Interviewer: How does an antibody grip a surface where greasy side chains lie among charges of both signs? That is the problem posed by this PilZ domain-containing protein from Qipengyuania.

The target sequence is: MTLQQRTFDRAASNLVIDCIVLRRRERAILCDISASGCRMELFDGFVQLGSTIIFELDERLAFAGEVVWTRGGEAGVQFTKPLPASIMTALEM

The starting antibody Fv is: VH: EVKLHQSGAELVNPGASVKISCKAPGYTSSDYRMEWVKQRPGHGLEWIGEIDTGDGETNYNEKFKDKATFTADTSSNTAYMQLSSLTSDDSAVYYCAKNLFEYWGQGTTVTVSS VL: DIELTQSPSSMYASLGERVTITCKASQDVDQKLNWFQQKPGKSPKTLIYHANVLADGVPSRFSGSGSGQDYSLIISSLEFEDMGIYYCLQGYDPPYTFGGGTKLELK

In silico complex, binder last:
């Protein structure tokens, strides 16, 4: 049984999340989230290829990734390690 | 509710230039993208372009590259758009917007007299 | 340039009615499709980011859906304050482009 089988309405994987980019706290929209990566876009500012992004769900839940491509204001992120089940559950995946 | 504050309405002659200002709240990041949008009655909304206020890098809609010039003053958190060689087609309401269009200015009406 | 075609261009609806407005892109915009509401004499107000993310302070009766070229804005139960013009915007490929708008009026 796979938790990650998404329906059309389950495209709710798009979500707003706080992150840290270059020591600044920013808000981002995440899309196409999987255990290994996502697409993202900052509300304010730009990310650079190769940058490390820290995503924060709350004070105790965080995960990190690296920007592996950019396109306009959007970026692809590969997580430094596969997201654990606790984070996947918190993202409602 | 965050407000971007734009400069006031302009009534100008054909061939003149106008410079519209857009002031962001002072507590935001000094480096951000400011979007500029044109709205004419019956023509909807058109994206003019954007400026990164940190390094001044711009991206213009090709339609407007010879019409609009973006600048910014990071010390005052103010972005500017200058419109040159004004014609009646430039009569419109002009908006600034920030943070993926989350925040919009109140609009600046430009009227080019005949 | 990516063309966005909104349907309908205008409509009348009753209080409490479910309203659907569509936006069709000329090519896949990968859910980088936003929705705005504009009332007469006011600036646009963002309702939906990236196809389906509800903006802060927007009532939960608003929702968005879609992928690829086909997107919808849904108002589950129309309220009096929902009258205005609704626009979609694609942020996928510059120049960013808006739909032509949908004017929503009460019956």
């Amino acid at each position: 049984m796979t938790l990650q089988q998404r329906t059309f309405d389950r495209a709710a994987s798009n979500l707003v999340i706080d992150c840290i980019v270059l020591r600044r706290r920013e808000r981002a929209i995440l899309c196409d989230i999987s255990a290994s990566g996502c697409r993202m876009e900052l509300f304010d500012g730009f990310v650079q290829l190769g940058s490390t992004i820290i995503f924060e769900l709350d004070e105790r839940l965080a995960f990190a990734g690296e920007v592996v491509w950019t396109r306009g204001g959007e970026a692809g992120v590969q997580f430094t390690k596969p997201l654990p089940a606790s984070i996947m559950t918190a993202l409602e995946m | 509710e965050v407000k971007l504050h734009q400069s006031g309405a302009e009534l100008v002659n054909p061939g003149a230039s106008v410079k519209i200002s857009c002031k962001a709240p002072g507590y935001t990041s000094s480096d951000y993208r400011m979007e500029w949008v044109k709205q004419r009655p019956g023509h909807g909304l058109e994206w003019i372009g954007e400026i990164d206020t940190g390094d001044g890098e711009t991206n213009y809609n090709e339609k407007f590259k010879d019409k609009a010039t973006f600048t910014a003053d990071t010390s005052s958190n103010t972005a500017y758009m200058q419109l040159s060689s004004l014609t009646s087609d430039d009569s419109a309401v002009y908006y600034c917007a920030k943070n993926l269009f989350e925040y919009w200015g109140q609009g600046t009406t430009v009227t080019v007299s005949s | 340039d990516i063309e966005l075609t909104q349907s309908p261009s205008s409509m009348y609806a009753s209080l409490g009615e479910r309203v659907t407005i569509t936006c069709k892109a000329s090519q896949d915009v990968d859910q980088k499709l936003n929705w705005f509401q504009q009332k007469p004499g006011k600036s646009p107000k963002t309702l939906i980011y990236h196809a389906n993310v509800l903006a802060d302070g927007v009532p939960s009766r608003f929702s968005g859906s879609g992928s690829g070229q086909d997107y919808s804005l849904i108002i589950s139960s129309l309220e009096f304050e929902d009258m205005g013009i609704y626009y979609c915007l694609q942020g996928y490929d510059p120049p960013y482009t808006f739909g032509g708008g949908t004017k929503l009026e009460l019956k």

Designer: The target offers I29, F43 and F46 for packing, the acids E41 and D44, and the bases R27, R39 and R71. Numbering runs sequentially along each chain, without an antibody scheme. Every structure and binding verdict here is computed, not measured.

Interviewer: Is the first round, heavy-chain Y32→S with R33→Y, bad news for binding?

Designer: Yes, very bad news in the prediction, so we keep the starting design. Y32 grazes target D44 and R33 lies against target F46. The variant has no reliable pose, so contacts cannot tell us whether the lost ring or the lost charge matters.

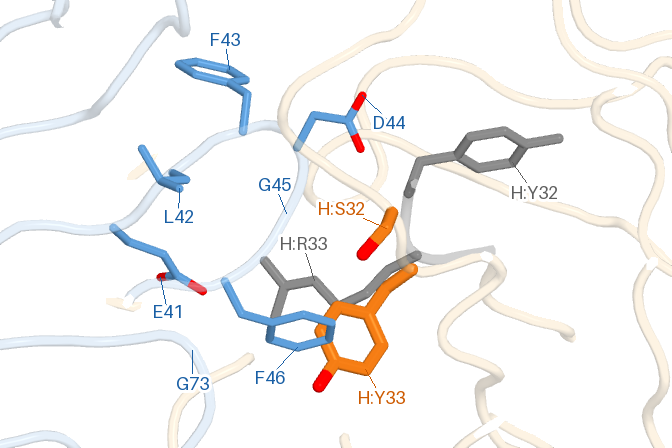
Heavy-chain Y32→S and R33→Y overlaid on the earlier pose near target D44 and F46, with old side chains gray, new ones orange and target residues blue. Here and below, any dashes link polar atoms that lie close in one sampled model; a bond that most other predictions lack is treated as absent in the text.

Interviewer: Could light-chain D30→S give a tighter hold?

Designer: Yes, a tighter predicted hold, and this becomes the current lead. The aspartate forms a salt bridge with target R39 but sits near the target's own D32. Serine makes a backbone hydrogen bond with R39 instead. Relieving the repulsion between acids probably outweighs losing the bridge.

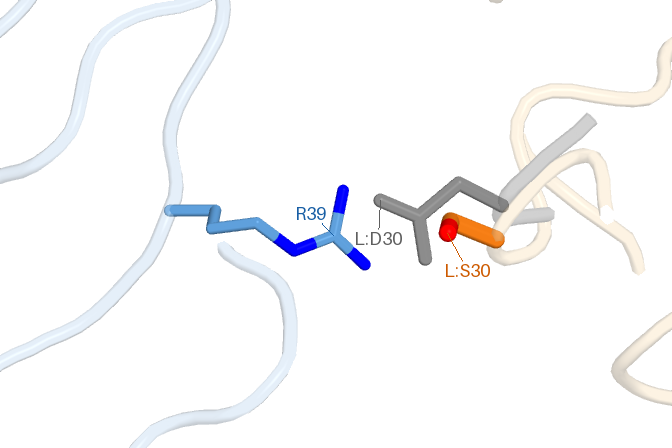
Light-chain D30→S beside target R39.

Interviewer: How do heavy-chain D52→Y and light-chain H50→Y affect the bound state?

Designer: The modelled bound state is stabilised, and both mutations join the lead. Heavy-chain Y52 still meets target F46, now ring against ring. Light-chain Y50, in CDR-L2, keeps histidine's contacts with target N14, I29, C31 and E41, adding packing on E41 and a hydrogen bond to E74. Light-chain N52 leaves target S13. Either tyrosine could supply the gain.

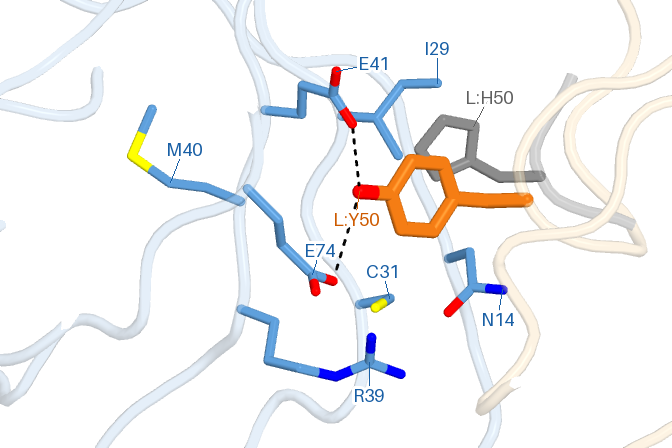
Light-chain H50→Y among target N14, I29, C31, E41 and E74.

Interviewer: Does binding get worse or better with light-chain S30→G, Y49→L and Y50→L?

Designer: Much worse, by prediction, and no dependable pose emerges. In the lead, framework Y49 rests on target I29 and F43, while Y50 both packs and hydrogen-bonds. Leucine offers neither a flat ring nor a hydroxyl, and glycine may loosen CDR-L1, but we cannot divide the blame.

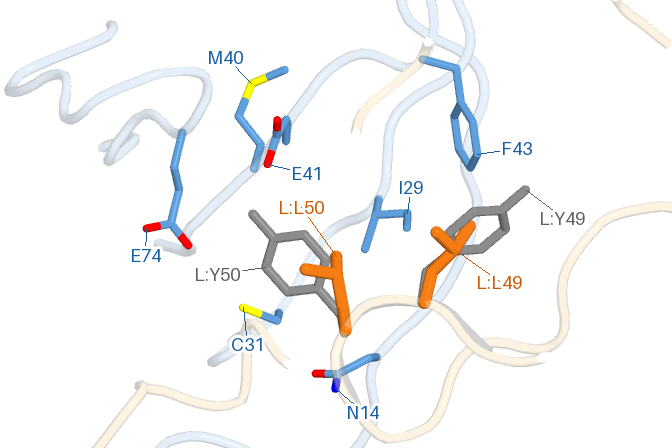
Light-chain Y49→L and Y50→L overlaid on the earlier pose near target I29, E41 and F43.

Interviewer: Would heavy-chain N99→A with light-chain Y49→H and Y92→W bind better or worse than the current lead?

Designer: Better, as computed, so all three carry forward. A99, in CDR-H3, still packs on target F43, without a polar amide to bury. H49 keeps the contacts with target I29 and F43. W92, in CDR-L3, lays a broader ring on target R71 and makes a backbone hydrogen bond with it. Each is plausible, but none is isolated.

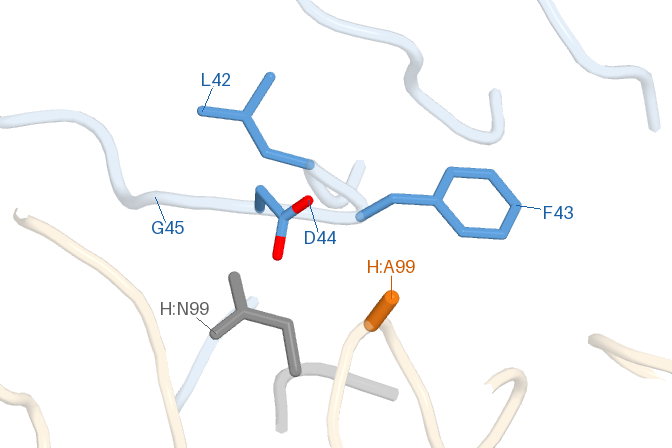
Heavy-chain N99→A near target F43 and D44.

Interviewer: Do heavy-chain L100→H and light-chain N52→S reduce the hold?

Designer: Yes, the predicted hold is greatly reduced. H100 keeps leucine's packing on target I29, E41 and F43, even adding a backbone hydrogen bond with F43. But S52 loses asparagine's hydrogen bond to target N14. Light-chain Q31 loses its bond to N14 too, and heavy-chain D31 its backbone bond to target G45. The cost may lie there, or in burying a polar ring.

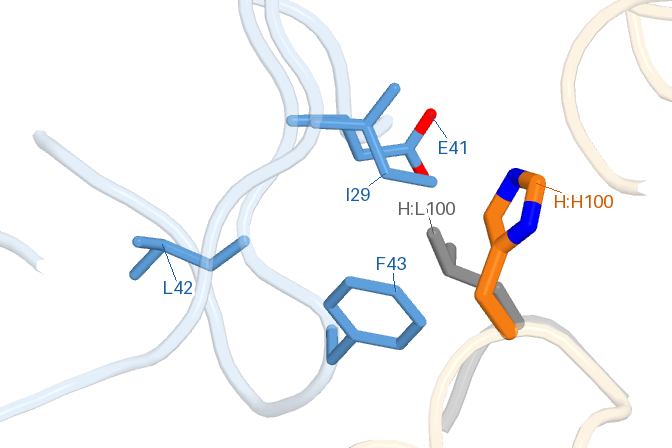
Heavy-chain L100→H against target I29, E41 and F43.

Interviewer: Is light-chain Y50→F bad news?

Designer: Yes, predicted binding is weaker, so tyrosine stays. Phenylalanine keeps the contacts with target N14, I29 and C31, but loses the hydrogen bonds to E41 and E74 and the packing on E41. Light-chain K32 also leaves E74. Only a hydroxyl is removed, which suggests that it ties the ring to those acids.

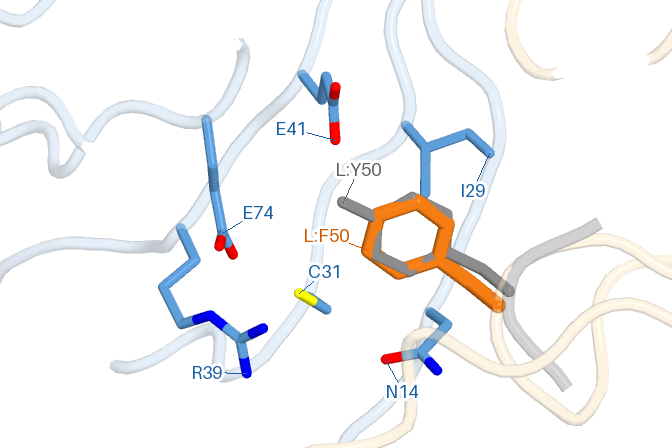
Light-chain Y50→F near target I29, C31, E41 and E74.

Interviewer: Could heavy-chain S30→T tighten the hold?

Designer: No, the computed hold stays similar, and the lead is unchanged. Neither residue touches the target consistently at this CDR-H1 position, so the extra methyl seems to have nothing to engage.

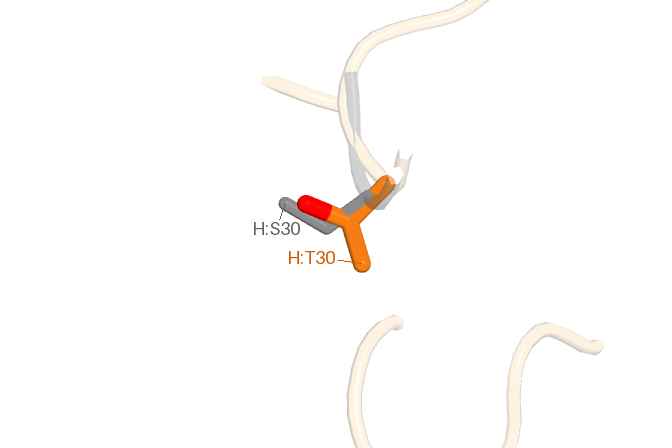
Heavy-chain S30→T, with no target residue close enough to draw.

Interviewer: What does light-chain N52→F do to the bound state?

Designer: It destabilises it in the model. Phenylalanine packs on target A11 and N14 but cannot reproduce asparagine's hydrogen bond to N14. Heavy-chain D31 gains a salt bridge with target R24, which apparently does not compensate. This spot seems to prefer a matched polar partner.

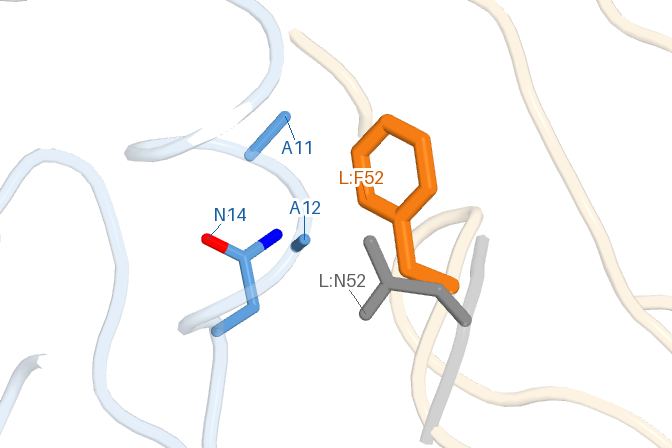
Light-chain N52→F near target A11, A12 and N14.

Interviewer: Is binding worse or better with heavy-chain S29→T, Y52→P and L100→Y?

Designer: Far worse, the prediction says. T29 loses serine's hydrogen bond to target R24. P52 still meets target F46, as heavy-chain R33 now does. Y100 loses target I29 and only brushes E41 and F43. A poor fit for that ring is possible, though the other mutations could contribute.

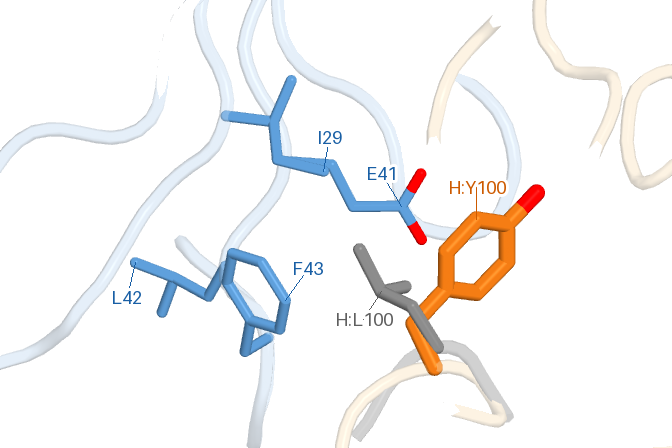
Heavy-chain L100→Y near target I29, E41 and F43.

Interviewer: Would light-chain K32→H bind better or worse than the current lead?

Designer: Far worse as modelled, with no credible pose. This CDR-L1 lysine forms a salt bridge with target E41 and lies against E74. Histidine is shorter and mostly neutral, so it probably lacks both the reach and the charge these acids call for.

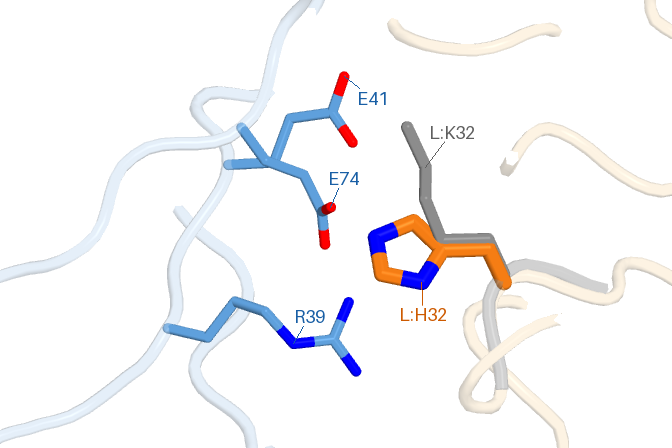
Light-chain K32→H overlaid on the earlier pose near target R39, E41 and E74.

Interviewer: Does heavy-chain L100→F reduce the hold?

Designer: Yes, the predicted hold drops sharply. The pose shifts, and phenylalanine meets target D44 instead of I29, E41 and F43. Heavy-chain D31 loses target G45, and light-chain N52 loses target N14. This lone mutation suggests that the site needs leucine's shape as well as its greasiness, consistent with the histidine and tyrosine variants.

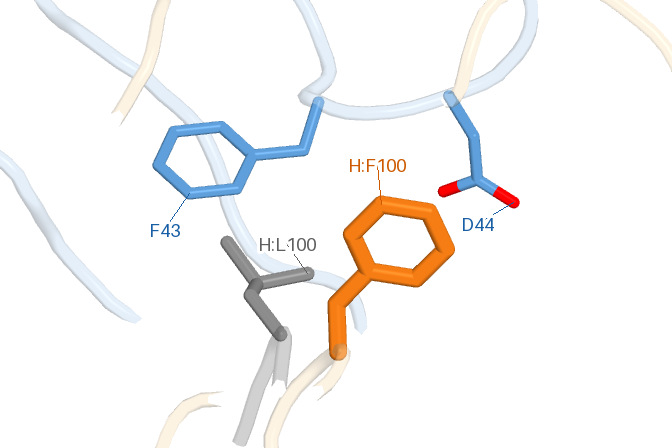
Heavy-chain L100→F near target F43 and D44, with the old binder overlaid on the new pose.

Interviewer: Are heavy-chain Y52→M and G54→I with light-chain N52→Y bad news?

Designer: Yes, predicted binding is much weaker. In CDR-H2, M52 lets go of target F46, while I54 packs on it where glycine only skims it. Light-chain Y52 gives up the hydrogen bond to target N14, hardly touching it or A12. Heavy-chain D31 again pairs with target R24. The lost N14 bond echoes the serine and phenylalanine variants, but may be only part of the cause.

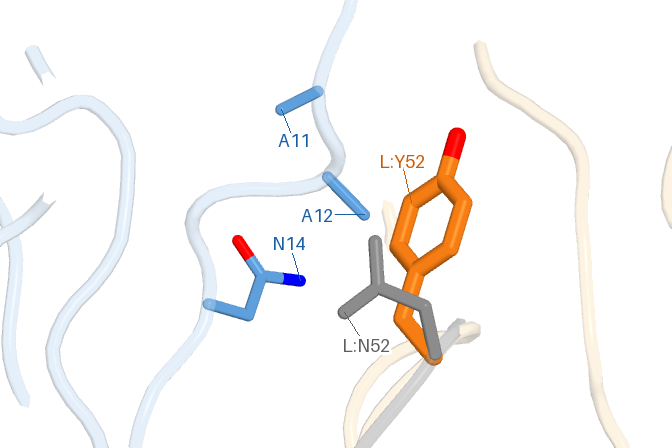
Light-chain N52→Y near target A11, A12 and N14.

Interviewer: Could heavy-chain K98→R give a tighter hold?

Designer: No, the expected hold is similar, so lysine stays. Arginine preserves the salt bridge with target D44, although heavy-chain Y52 comes off target F46. Either positive side chain seems to serve.

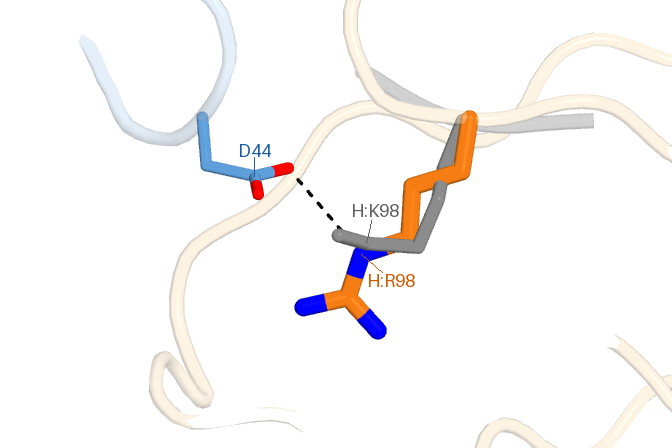
Heavy-chain K98→R beside target D44.

Interviewer: How does light-chain D56→Y affect the bound state?

Designer: Its computed stability is about the same, and the lead stands. Aspartate's salt bridge with target R27 disappears, and tyrosine finds no lasting contact. The bridge may be worth little, perhaps because heavy-chain E102 also pairs with R27 in the lead.

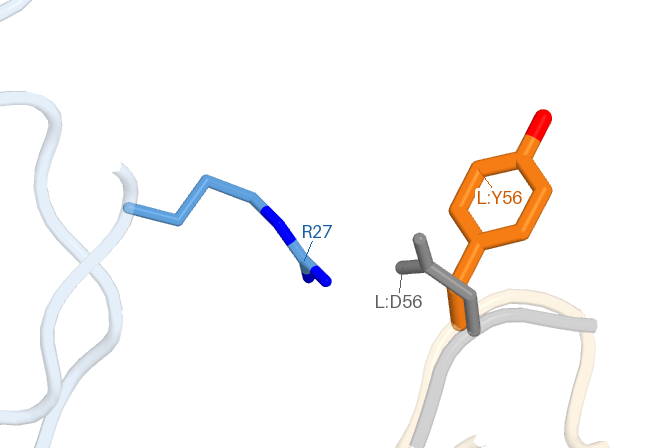
Light-chain D56→Y near target R27.

Interviewer: Does binding get worse or better with heavy-chain Y32→G and A99→D plus light-chain Y50→R?

Designer: Much worse, by prediction, and the pose is different. G32 loses tyrosine's light touch on target D44 and G45, and D99 leaves target F43. R50 abandons the contacts around target N14 and E41 to pack on F43 and pair with D44. One new salt bridge apparently cannot replace so much, though no single mutation can be blamed.

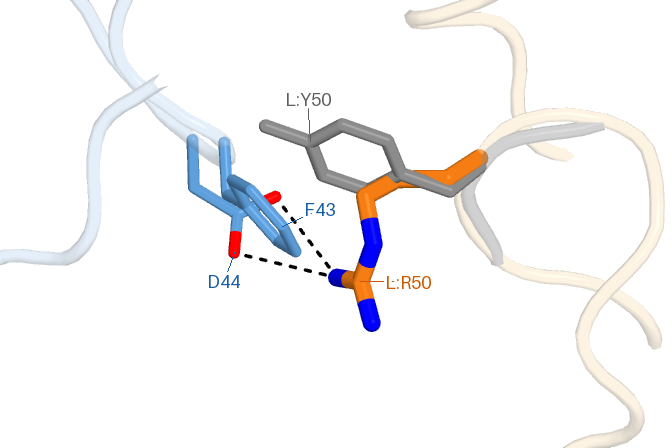
Light-chain Y50→R near target F43 and D44, with the old binder overlaid on the new pose.

Interviewer: Which design comes out best overall?

Designer: The one carrying heavy-chain D52→Y and N99→A with light-chain D30→S, Y49→H, H50→Y and Y92→W. It is predicted to bind far better than the start, with a confidently modelled interface.

Its sequence is: VH: EVKLHQSGAELVNPGASVKISCKAPGYTSSDYRMEWVKQRPGHGLEWIGEIYTGDGETNYNEKFKDKATFTADTSSNTAYMQLSSLTSDDSAVYYCAKALFEYWGQGTTVTVSS VL: DIELTQSPSSMYASLGERVTITCKASQDVSQKLNWFQQKPGKSPKTLIHYANVLADGVPSRFSGSGSGQDYSLIISSLEFEDMGIYYCLQGWDPPYTFGGGTKLELK

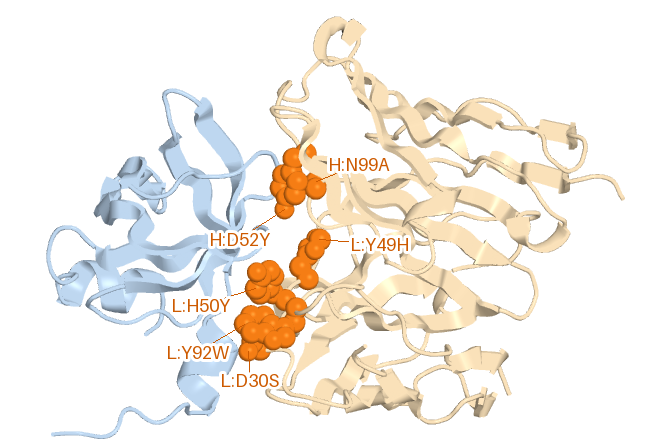
The final complex, with the target pale blue, the binder pale orange and the side chains that differ from the start as orange spheres.

Interviewer: So what does this target want from a binder?

Designer: The predictions favor leucine at heavy-chain 100 against target I29 and F43, with lysine at light-chain 32 and tyrosine at light-chain 50 serving target E41 and E74. They also favor asparagine at light-chain 52 for target N14, and neutral serine at light-chain 30, near target R39 and D32. Lysine or arginine suits heavy-chain 98, opposite target D44.

Rings at heavy-chain 52 and light-chain 49 and 92, on target F46, F43 and R71 respectively, belong to the favored design, as does small heavy-chain A99, though their separate contributions are unknown. The predictions argue against a ring at heavy-chain 100, an acid at light-chain 30, losing the light-chain 32 charge, and giving up the hydrogen bonds of light-chain 50 and 52 for purely greasy contact.